Antibody Fv variants against a bacterial DUF2442 domain-containing protein

A lone tryptophan is the most distinctive residue at this site on the target, a bacterial DUF2442 domain-containing protein. It lies in a helix, near a strand carrying two aspartates and loops carrying phenylalanines. All structures and outcomes here are model predictions, so experiments might show something different.

Target sequence: MPGIVTLAAEVTNVSMHCFWLLLGDEELAVPFAAFPWFKSATIEQLSNVERPSENHLYWPQLDMDLSIESIRKPENFPLISRAVDG

Starting Fv: VH: EVQLVESGGGLVQPGRSLRLSCTASGFYLRQRGISWVRQAPGKGLEWVAEIRNEKKGYHTEYAESVKGRFTISRDDSKSIVYLQMNSLRTEDTALYYCTRLSNIAVPGLDYLQKYMAVWGKGTTVTVSS VL: DIQMTQSPSSVSASVGDRVTITCRASQSVEVSLNWYQQKPGKAPKLLIYAASKLESGVPSRFSGSGSGTDFTLTISSLQPEDFASYFCQQTDDYPLTFGGGTKVEME

Here is the predicted structure of the unmutated complex.
Amino acid sequence: MPGIVTLAAEVTNVSMHCFWLLLGDEELAVPFAAFPWFKSATIEQLSNVERPSENHLYWPQLDMDLSIESIRKPENFPLISRAVDG
Amino acid sequence: EVQLVESGGGLVQPGRSLRLSCTASGFYLRQRGISWVRQAPGKGLEWVAEIRNEKKGYHTEYAESVKGRFTISRDDSKSIVYLQMNSLRTEDTALYYCTRLSNIAVPGLDYLQKYMAVWGKGTTVTVSS
Amino acid sequence: DIQMTQSPSSVSASVGDRVTITCRASQSVEVSLNWYQQKPGKAPKLLIYAASKLESGVPSRFSGSGSGTDFTLTISSLQPEDFASYFCQQTDDYPLTFGGGTKVEME
Repeated sequence: MPGIVTLAAEVTNVSMHCFWLLLGDEELAVPFAAFPWFKSATIEQLSNVERPSENHLYWPQLDMDLSIESIRKPENFPLISRAVDG
Repeated sequence: EVQLVESGGGLVQPGRSLRLSCTASGFYLRQRGISWVRQAPGKGLEWVAEIRNEKKGYHTEYAESVKGRFTISRDDSKSIVYLQMNSLRTEDTALYYCTRLSNIAVPGLDYLQKYMAVWGKGTTVTVSS
Repeated sequence: DIQMTQSPSSVSASVGDRVTITCRASQSVEVSLNWYQQKPGKAPKLLIYAASKLESGVPSRFSGSGSGTDFTLTISSLQPEDFASYFCQQTDDYPLTFGGGTKVEME
């Protein structure tokens, strides 16, 4: 794709509690308890992931960005919950 | 590199129409939402309109001050978002920015946060008699 | 519409000073609040999203705090490049309103 840079990212496993991302040779667990927007995603939505930069992931079918740092260090991201349309 | 470039601004009389264009490069526009934000001379920022991507049904939202007069639309095959501005008023005079609408997941929140990290340079619209 | 009241409207400060800018929403926006920096003739630049989260590439001297209706942007030690205008924006409900801005200028 001309003028567009993306890095390797792939969903490799899904369980009841999390899914796994392979980012080059690093694997990260993404727990649904911390990232609830993914729990009701279809396999097509979830697996269609891009990595437009070193620290960012993007799911086009969900129109959703996610910081890779937020997966690695979720303690830096405190919680407030409410109902959303996702 | 990701860019947004606005065009189509100019000097027009009140009651006339103008169409702004926002041309995207360095990313797939069809995957993203776009907002228009304007800034009157010497004033602050005012959100004007947004259009979501195809997977979000091309949903649009408008500021009350422009509802019924402005229409946001997109041509994803050309990587362009348009703002059609009808019945222009002197208070519509501003520098018009297009900006990429982002929705980010923050751990522990069950709703997405919106922000605008990619902005164009703006195009000036002057409405005077 | 959710009104965003930003104060002060301007502040005179020197390099090295601690600068605090406040933003008050007319109703709770929870943490749905962004801060932007704008230099003359330039587009706004995102500094902070979700009240307190630093955008990539933004220096750590910038910090945001607050939830609900009261929010603060702090610059811990002002640098020459920080003389600019600053705007808050709520994203809890449409229209996505901005504060009136705060101009940080050299004393």

Binder residues carry H: for the heavy chain or L: for the light chain, and target residues have no prefix. Numbering runs sequentially along each chain. Each step mutates the current lead, initially the starting Fv, and is compared with it.

Step 1, L:D92T in CDR-L3, is predicted to be harmless. Neither aspartate nor threonine keeps steady contact with the target, which probably explains why removing the charge matters so little. Mutations that bring no gain, like this one, are not carried forward.

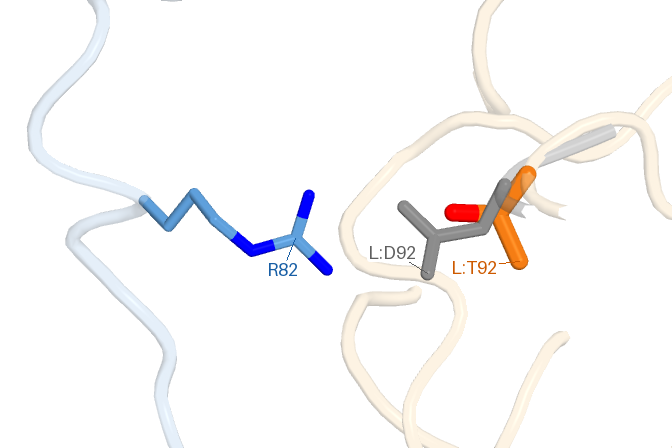
L:D92T is shown with target Arg82, with the old side chain in gray, the new one in orange and the target in blue. These views use one predicted model apiece and draw its polar contacts as dashes; only those that persist from model to model count as bonds in the text.

Step 2 combines H:R32W+H:N53H+H:A105W, one in each heavy-chain CDR, and is predicted to be very harmful. In the current lead, H:Arg32 rests on Tyr58 and forms a salt bridge with Asp65, while H:Asn53 only grazes the target. H:Ala105 sits against Trp37 and Met64, its backbone hydrogen-bonded to that of Asp65. The mutant cannot be placed reliably. Lost charge pairing and crowding at H:105 are plausible causes, but their effects cannot be separated.

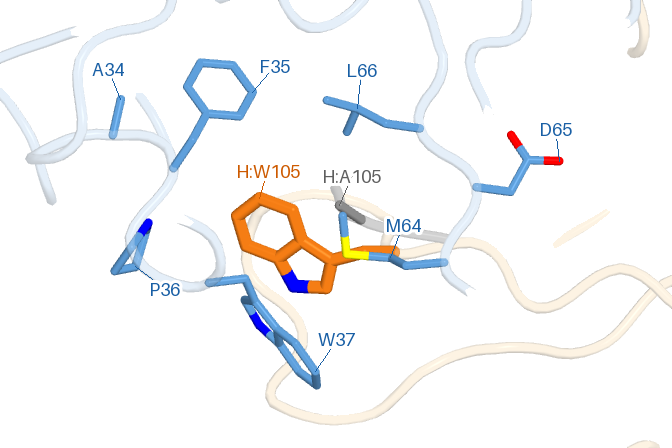
H:A105W is shown among target residues including Trp37, Met64 and Asp65.

In step 3, H:G108T+H:Y111A+L:V31M is predicted to be harmless. In CDR-H3, H:Gly108 makes a backbone hydrogen bond with Ala34, whereas threonine merely brushes Ile80 and Ser81. Trimming H:Tyr111 removes its contact with Val84, and L:31 in CDR-L1 has no lasting contact either way. The lost interactions appear dispensable.

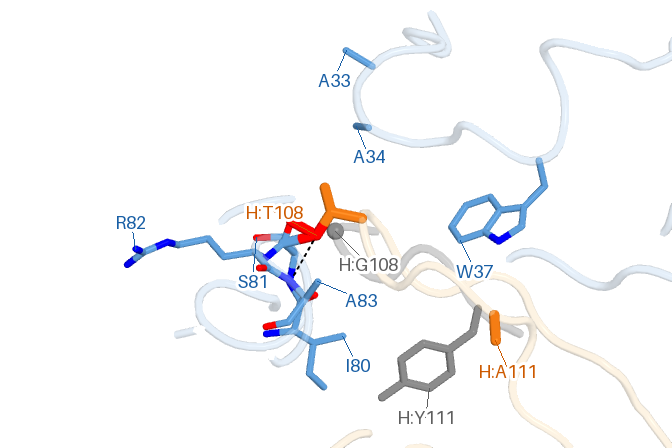
H:G108T+H:Y111A appears with target Ala34, Trp37, Ile80 and Ser81.

Step 4 shortens a CDR-H3 side chain with H:V106A, which is predicted to be neutral. Valine skims Trp37, and alanine is similarly loose against Ala34, Phe35 and Trp37, so there seems to be little packing to lose. H:Asn53 gains a hydrogen bond to the Pro60 backbone without a net benefit.

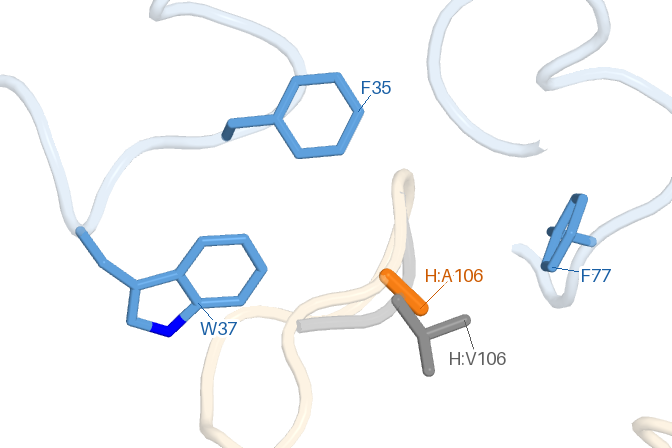
H:V106A is drawn beside target Phe35, Trp37 and Phe77.

The framework mutation L:Y49H, in step 5, is predicted to be harmless. Tyrosine only just reaches Phe77, and histidine makes no persistent contact, suggesting a peripheral position.

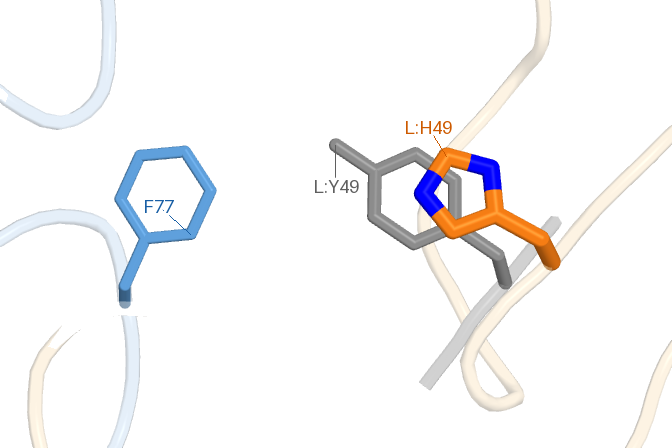
L:Y49H is shown with target Phe77.

Step 6, H:D110E in CDR-H3, is predicted to be helpful and becomes the current lead. Aspartate lies against Arg82, while the glutamate residue instead hydrogen-bonds to Trp37 through its own backbone. H:Tyr115 also gains a hydrogen bond to Asp65. Since the charge is unchanged, the extra methylene may work by letting the loop settle differently.

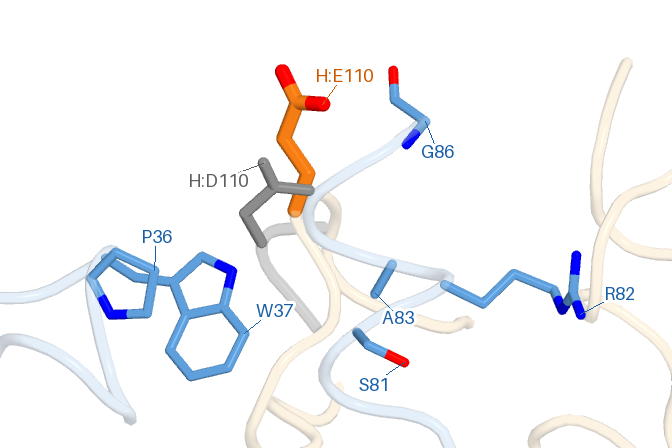
H:D110E appears with target residues including Trp37 and Arg82.

In step 7, H:Q31H+H:S102N+H:I104M is predicted to be helpful, and all three mutations are carried forward. In CDR-H1, H:His31 keeps glutamine's backbone hydrogen bond to Tyr58 and contact with Pro60, and bonds to Glu50. In CDR-H3, H:Asn102 rests against Asp65, which serine hardly reaches, and H:Met104 extends isoleucine's contact with Asp65 to Leu66.

Elsewhere, H:Asn53 bonds to the Pro60 backbone, H:Lys56 meets Asp63, and the H:Asn103 backbone gains a bond to Asp65 as H:Tyr115 loses its own. Longer side chains may cover the target strand better, though no single mutation can take the credit.

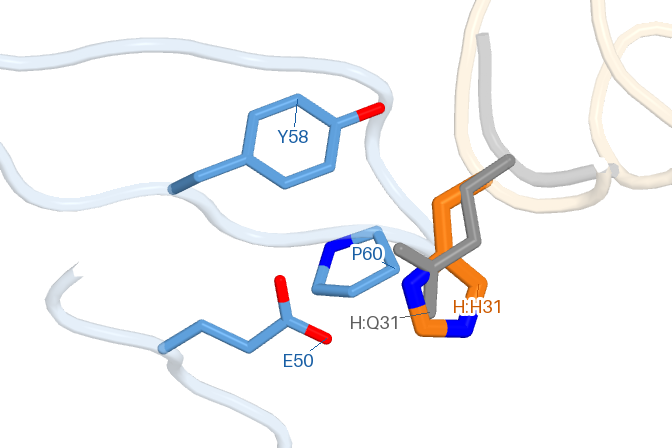
H:Q31H is drawn with target Glu50, Tyr58 and Pro60.

Step 8 introduces H:Y28H+H:P107L+H:L112Y, a set predicted to be very harmful. H:28 in CDR-H1 still contacts Met1 and Ile4, and H:112 in CDR-H3 still contacts Trp37 and Met64. H:Pro107 nestles among Phe35, Ser70 and Phe77, whereas leucine keeps Phe35 but otherwise moves to Ala34, Pro74 and Ile80. The H:His31 bond to Glu50 and the H:Arg52 salt bridge to Asp63 disappear, and H:Asn53 switches its bond from Pro60 to Asp63. Proline restricts the backbone, so replacing it may unsettle CDR-H3, although the other mutations could contribute.

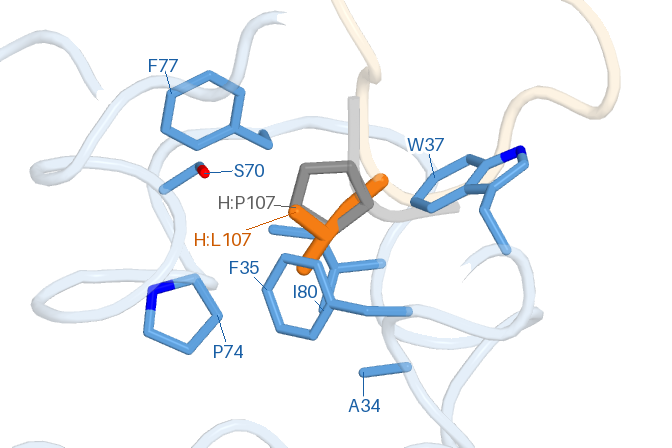
H:P107L is shown among target Phe35, Ser70, Pro74, Phe77 and Ile80.

H:Y28F, in step 9, is predicted to be harmless. Phenylalanine covers Met1 and Ile4 as tyrosine does, so the hydroxyl seems unnecessary against these nonpolar side chains.

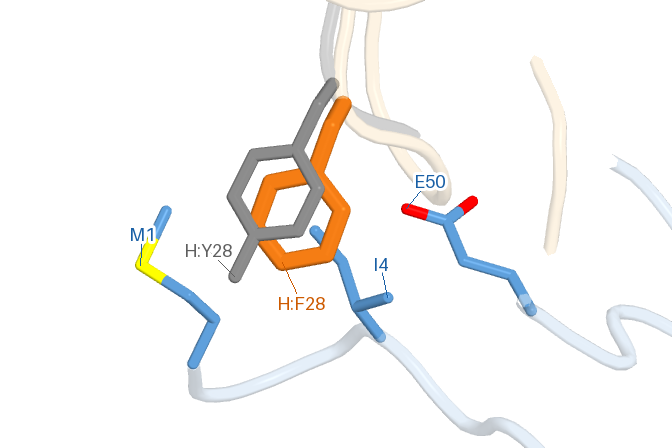
H:Y28F appears beside target Met1, Ile4 and Glu50.

Step 10 enlarges a CDR-H3 ring with H:Y111W and is predicted to be neutral. Tyrosine now only grazes Trp37, and tryptophan finds no steady partner, although H:Val106 comes to rest on Phe77. The added aromatic surface apparently goes unused.

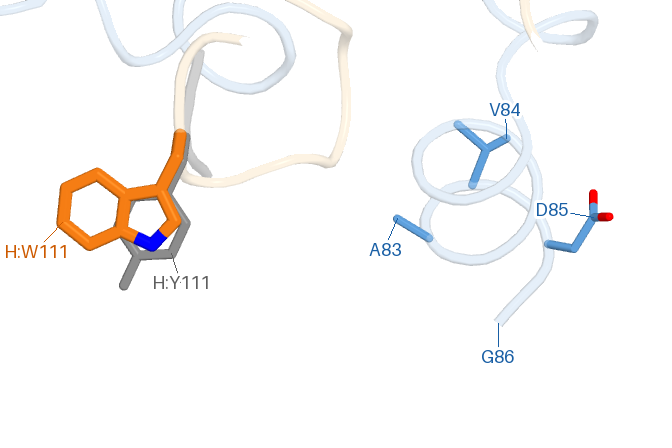
H:Y111W is drawn with target Ala83 through Gly86.

For step 11, H:H31Y+H:Y111H+H:L112P is predicted to be harmless. H:Tyr31 loses the Glu50 bond but keeps the backbone bond to Tyr58 and lies against Tyr58 and Pro60. H:111 stays marginal, and H:Pro112 only brushes leucine's partners, Trp37 and Met64. H:Arg32 replaces H:Arg52 in pairing with Asp63, while H:Asn53 loses its Pro60 bond and H:Lys55 its Gln61 contact. The contacts do not explain why these losses cost so little.

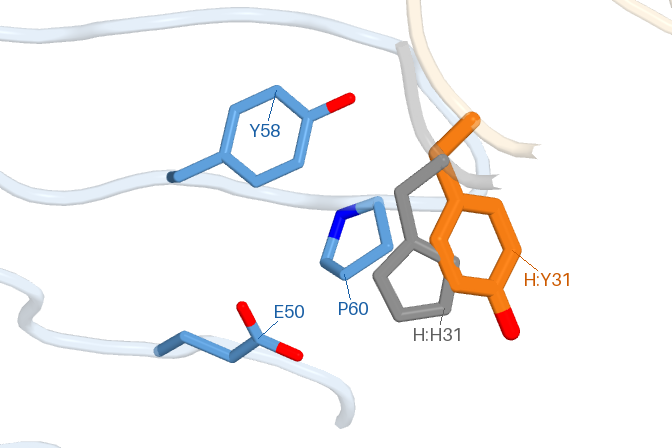
H:H31Y is shown with target Glu50, Tyr58 and Pro60.

Step 12, H:N103S+H:P107G+H:E110R, all in CDR-H3, is predicted to be harmful. H:Ser103 retains the backbone bonds to Asp65 but lacks asparagine's hydrogen bonds to Asp63. H:Gly107 gives up proline's snug fit for glancing contact with Ala34, Phe35 and Ile80. H:Arg110 keeps the backbone bond to Trp37 despite the reversed charge. H:Gly108 gains a backbone bond with Ala34, and H:Asn53 loses its bond to Pro60. The smaller residues at H:103 and H:107 are likely causes, though neither is tested alone.

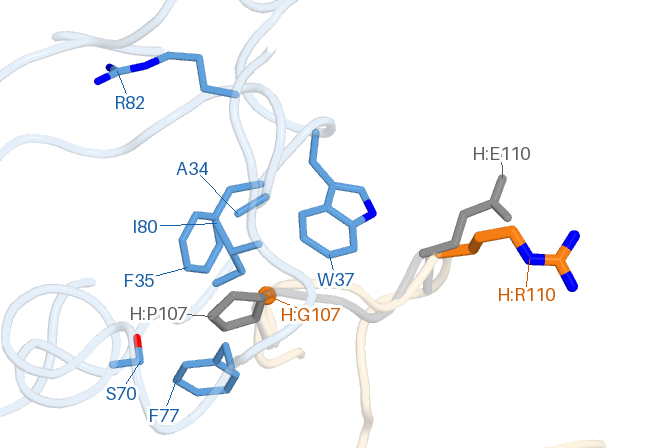
H:P107G+H:E110R appears with target Phe35, Trp37, Phe77 and Arg82.

In step 13, H:M104Y+H:P107A+H:Y111N is predicted to be very harmful. H:Tyr104 keeps methionine's contacts with Asp65 and Leu66 and adds a hydrogen bond to His56, while H:111 still only skims Trp37. H:Ala107 holds Phe35 but loses Ser70 and Phe77. The links from H:His31 to Glu50, H:Arg52 to Asp63 and H:Asn53 to Pro60 also break. Every set replacing H:Pro107 so far fares worse, which implicates the proline without isolating it.

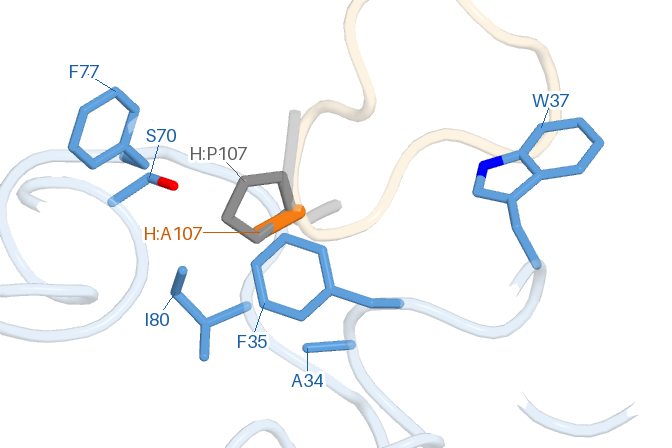
H:P107A is drawn among target residues including Phe35, Ser70 and Phe77.

Step 14 pairs CDR-H2 and CDR-L2 mutations, H:N53R+L:K53V, and is predicted to be helpful, making this variant the current lead. H:Arg53 keeps asparagine's contact with Asp63 and hydrogen-bonds to the backbone of Gln61 as well as Pro60. L:Val53 rests on Phe77, as lysine does. Arginine's reach may suit the backbone carbonyls, and nonpolar valine may suit the aromatic ring.

The pose also shifts, further blurring the credit. H:Arg32 takes over the Asp63 salt bridge from H:Arg52, H:Lys55 bonds to the Gln61 backbone, H:His31 trades its Glu50 bond for packing against Tyr58, and H:Tyr28 leaves Met1.

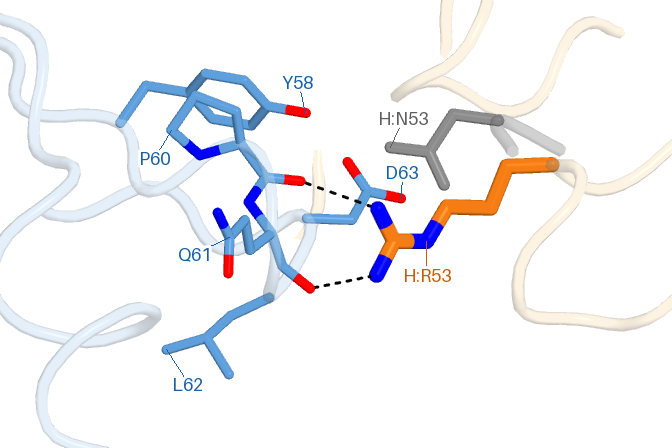
H:N53R is shown with target Tyr58, Pro60, Gln61 and Asp63.

H:N103K+H:M104I+H:L109Y, in step 15, is predicted to be harmful. H:Lys103 retains only the backbone pairing with Asp65 and loses the Asp63 hydrogen bonds, despite its complementary charge. H:Ile104 reaches just Asp65, where methionine now also spans Leu66 and Ser67. H:109 contacts Leu79 either way. A poorer fit along the strand is the likely explanation.

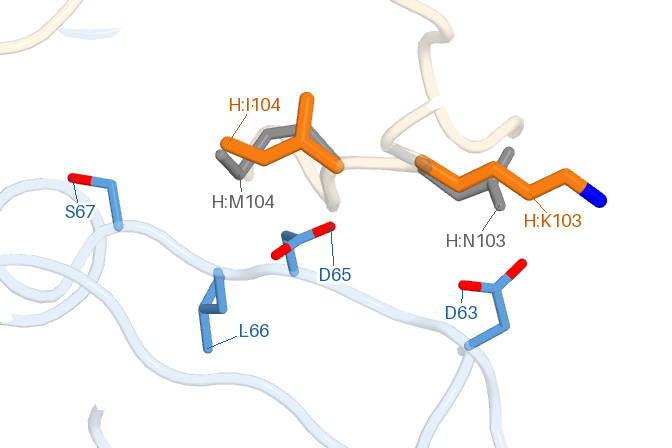
H:N103K+H:M104I appears with target Asp63, Asp65, Leu66 and Ser67.

Step 16, H:G26Y in CDR-H1, is predicted to be harmless, and the current lead stands. Glycine grazes Ile4, whereas tyrosine lies against Gly3, and H:Tyr28 regains Met1. Extra contact with the target's N-terminus seems to be worth little.

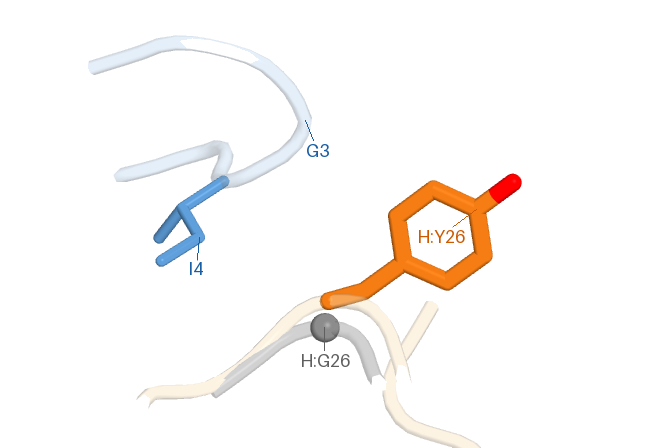
H:G26Y is drawn beside target Gly3 and Ile4.

The best design overall comes from step 14. It carries H:Q31H+H:N53R+H:S102N+H:I104M+H:D110E+L:K53V and is predicted to be far better than the start, with a confidently modelled interface.

Final Fv: VH: EVQLVESGGGLVQPGRSLRLSCTASGFYLRHRGISWVRQAPGKGLEWVAEIRREKKGYHTEYAESVKGRFTISRDDSKSIVYLQMNSLRTEDTALYYCTRLNNMAVPGLEYLQKYMAVWGKGTTVTVSS VL: DIQMTQSPSSVSASVGDRVTITCRASQSVEVSLNWYQQKPGKAPKLLIYAASVLESGVPSRFSGSGSGTDFTLTISSLQPEDFASYFCQQTDDYPLTFGGGTKVEME

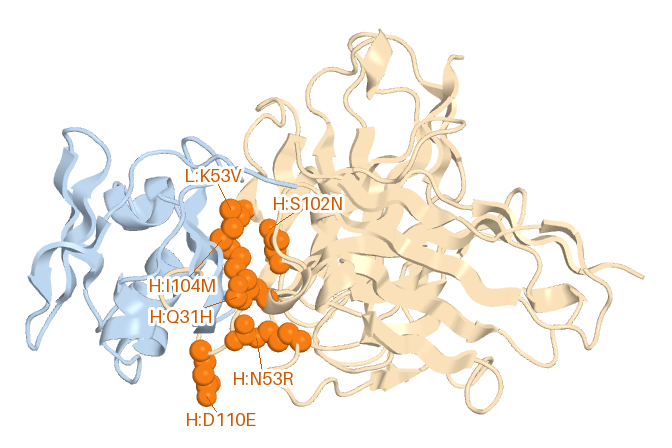
The whole final complex shows the target in pale blue and the binder in pale orange, with side chains that differ from the start as orange spheres.

The predictions favor a binder whose CDR-H3 follows the target strand, with the backbones of H:103 and H:105 paired to Asp65. The preferred side chains there are asparagine at H:102, asparagine at H:103 to hydrogen-bond with Asp63, a long, flexible methionine at H:104, and a small alanine at H:105 against Trp37 and Met64. Proline is favored at H:107, between Phe35 and Phe77. Glutamate is favored over aspartate at H:110, the only gain traced to a single mutation.

Around that loop, the predictions favor arginine at H:32 facing the aspartates, a long hydrogen-bond donor at H:53, a ring at H:31 against Tyr58 and Pro60, and a small nonpolar residue at L:53. The changes tried at H:26, H:106, L:49 and L:92 offer little, as does a larger ring at H:111. Judging from combined mutations, the things to avoid are replacing H:Pro107 or H:Asn103 and placing bulky aromatics at H:32 and H:105.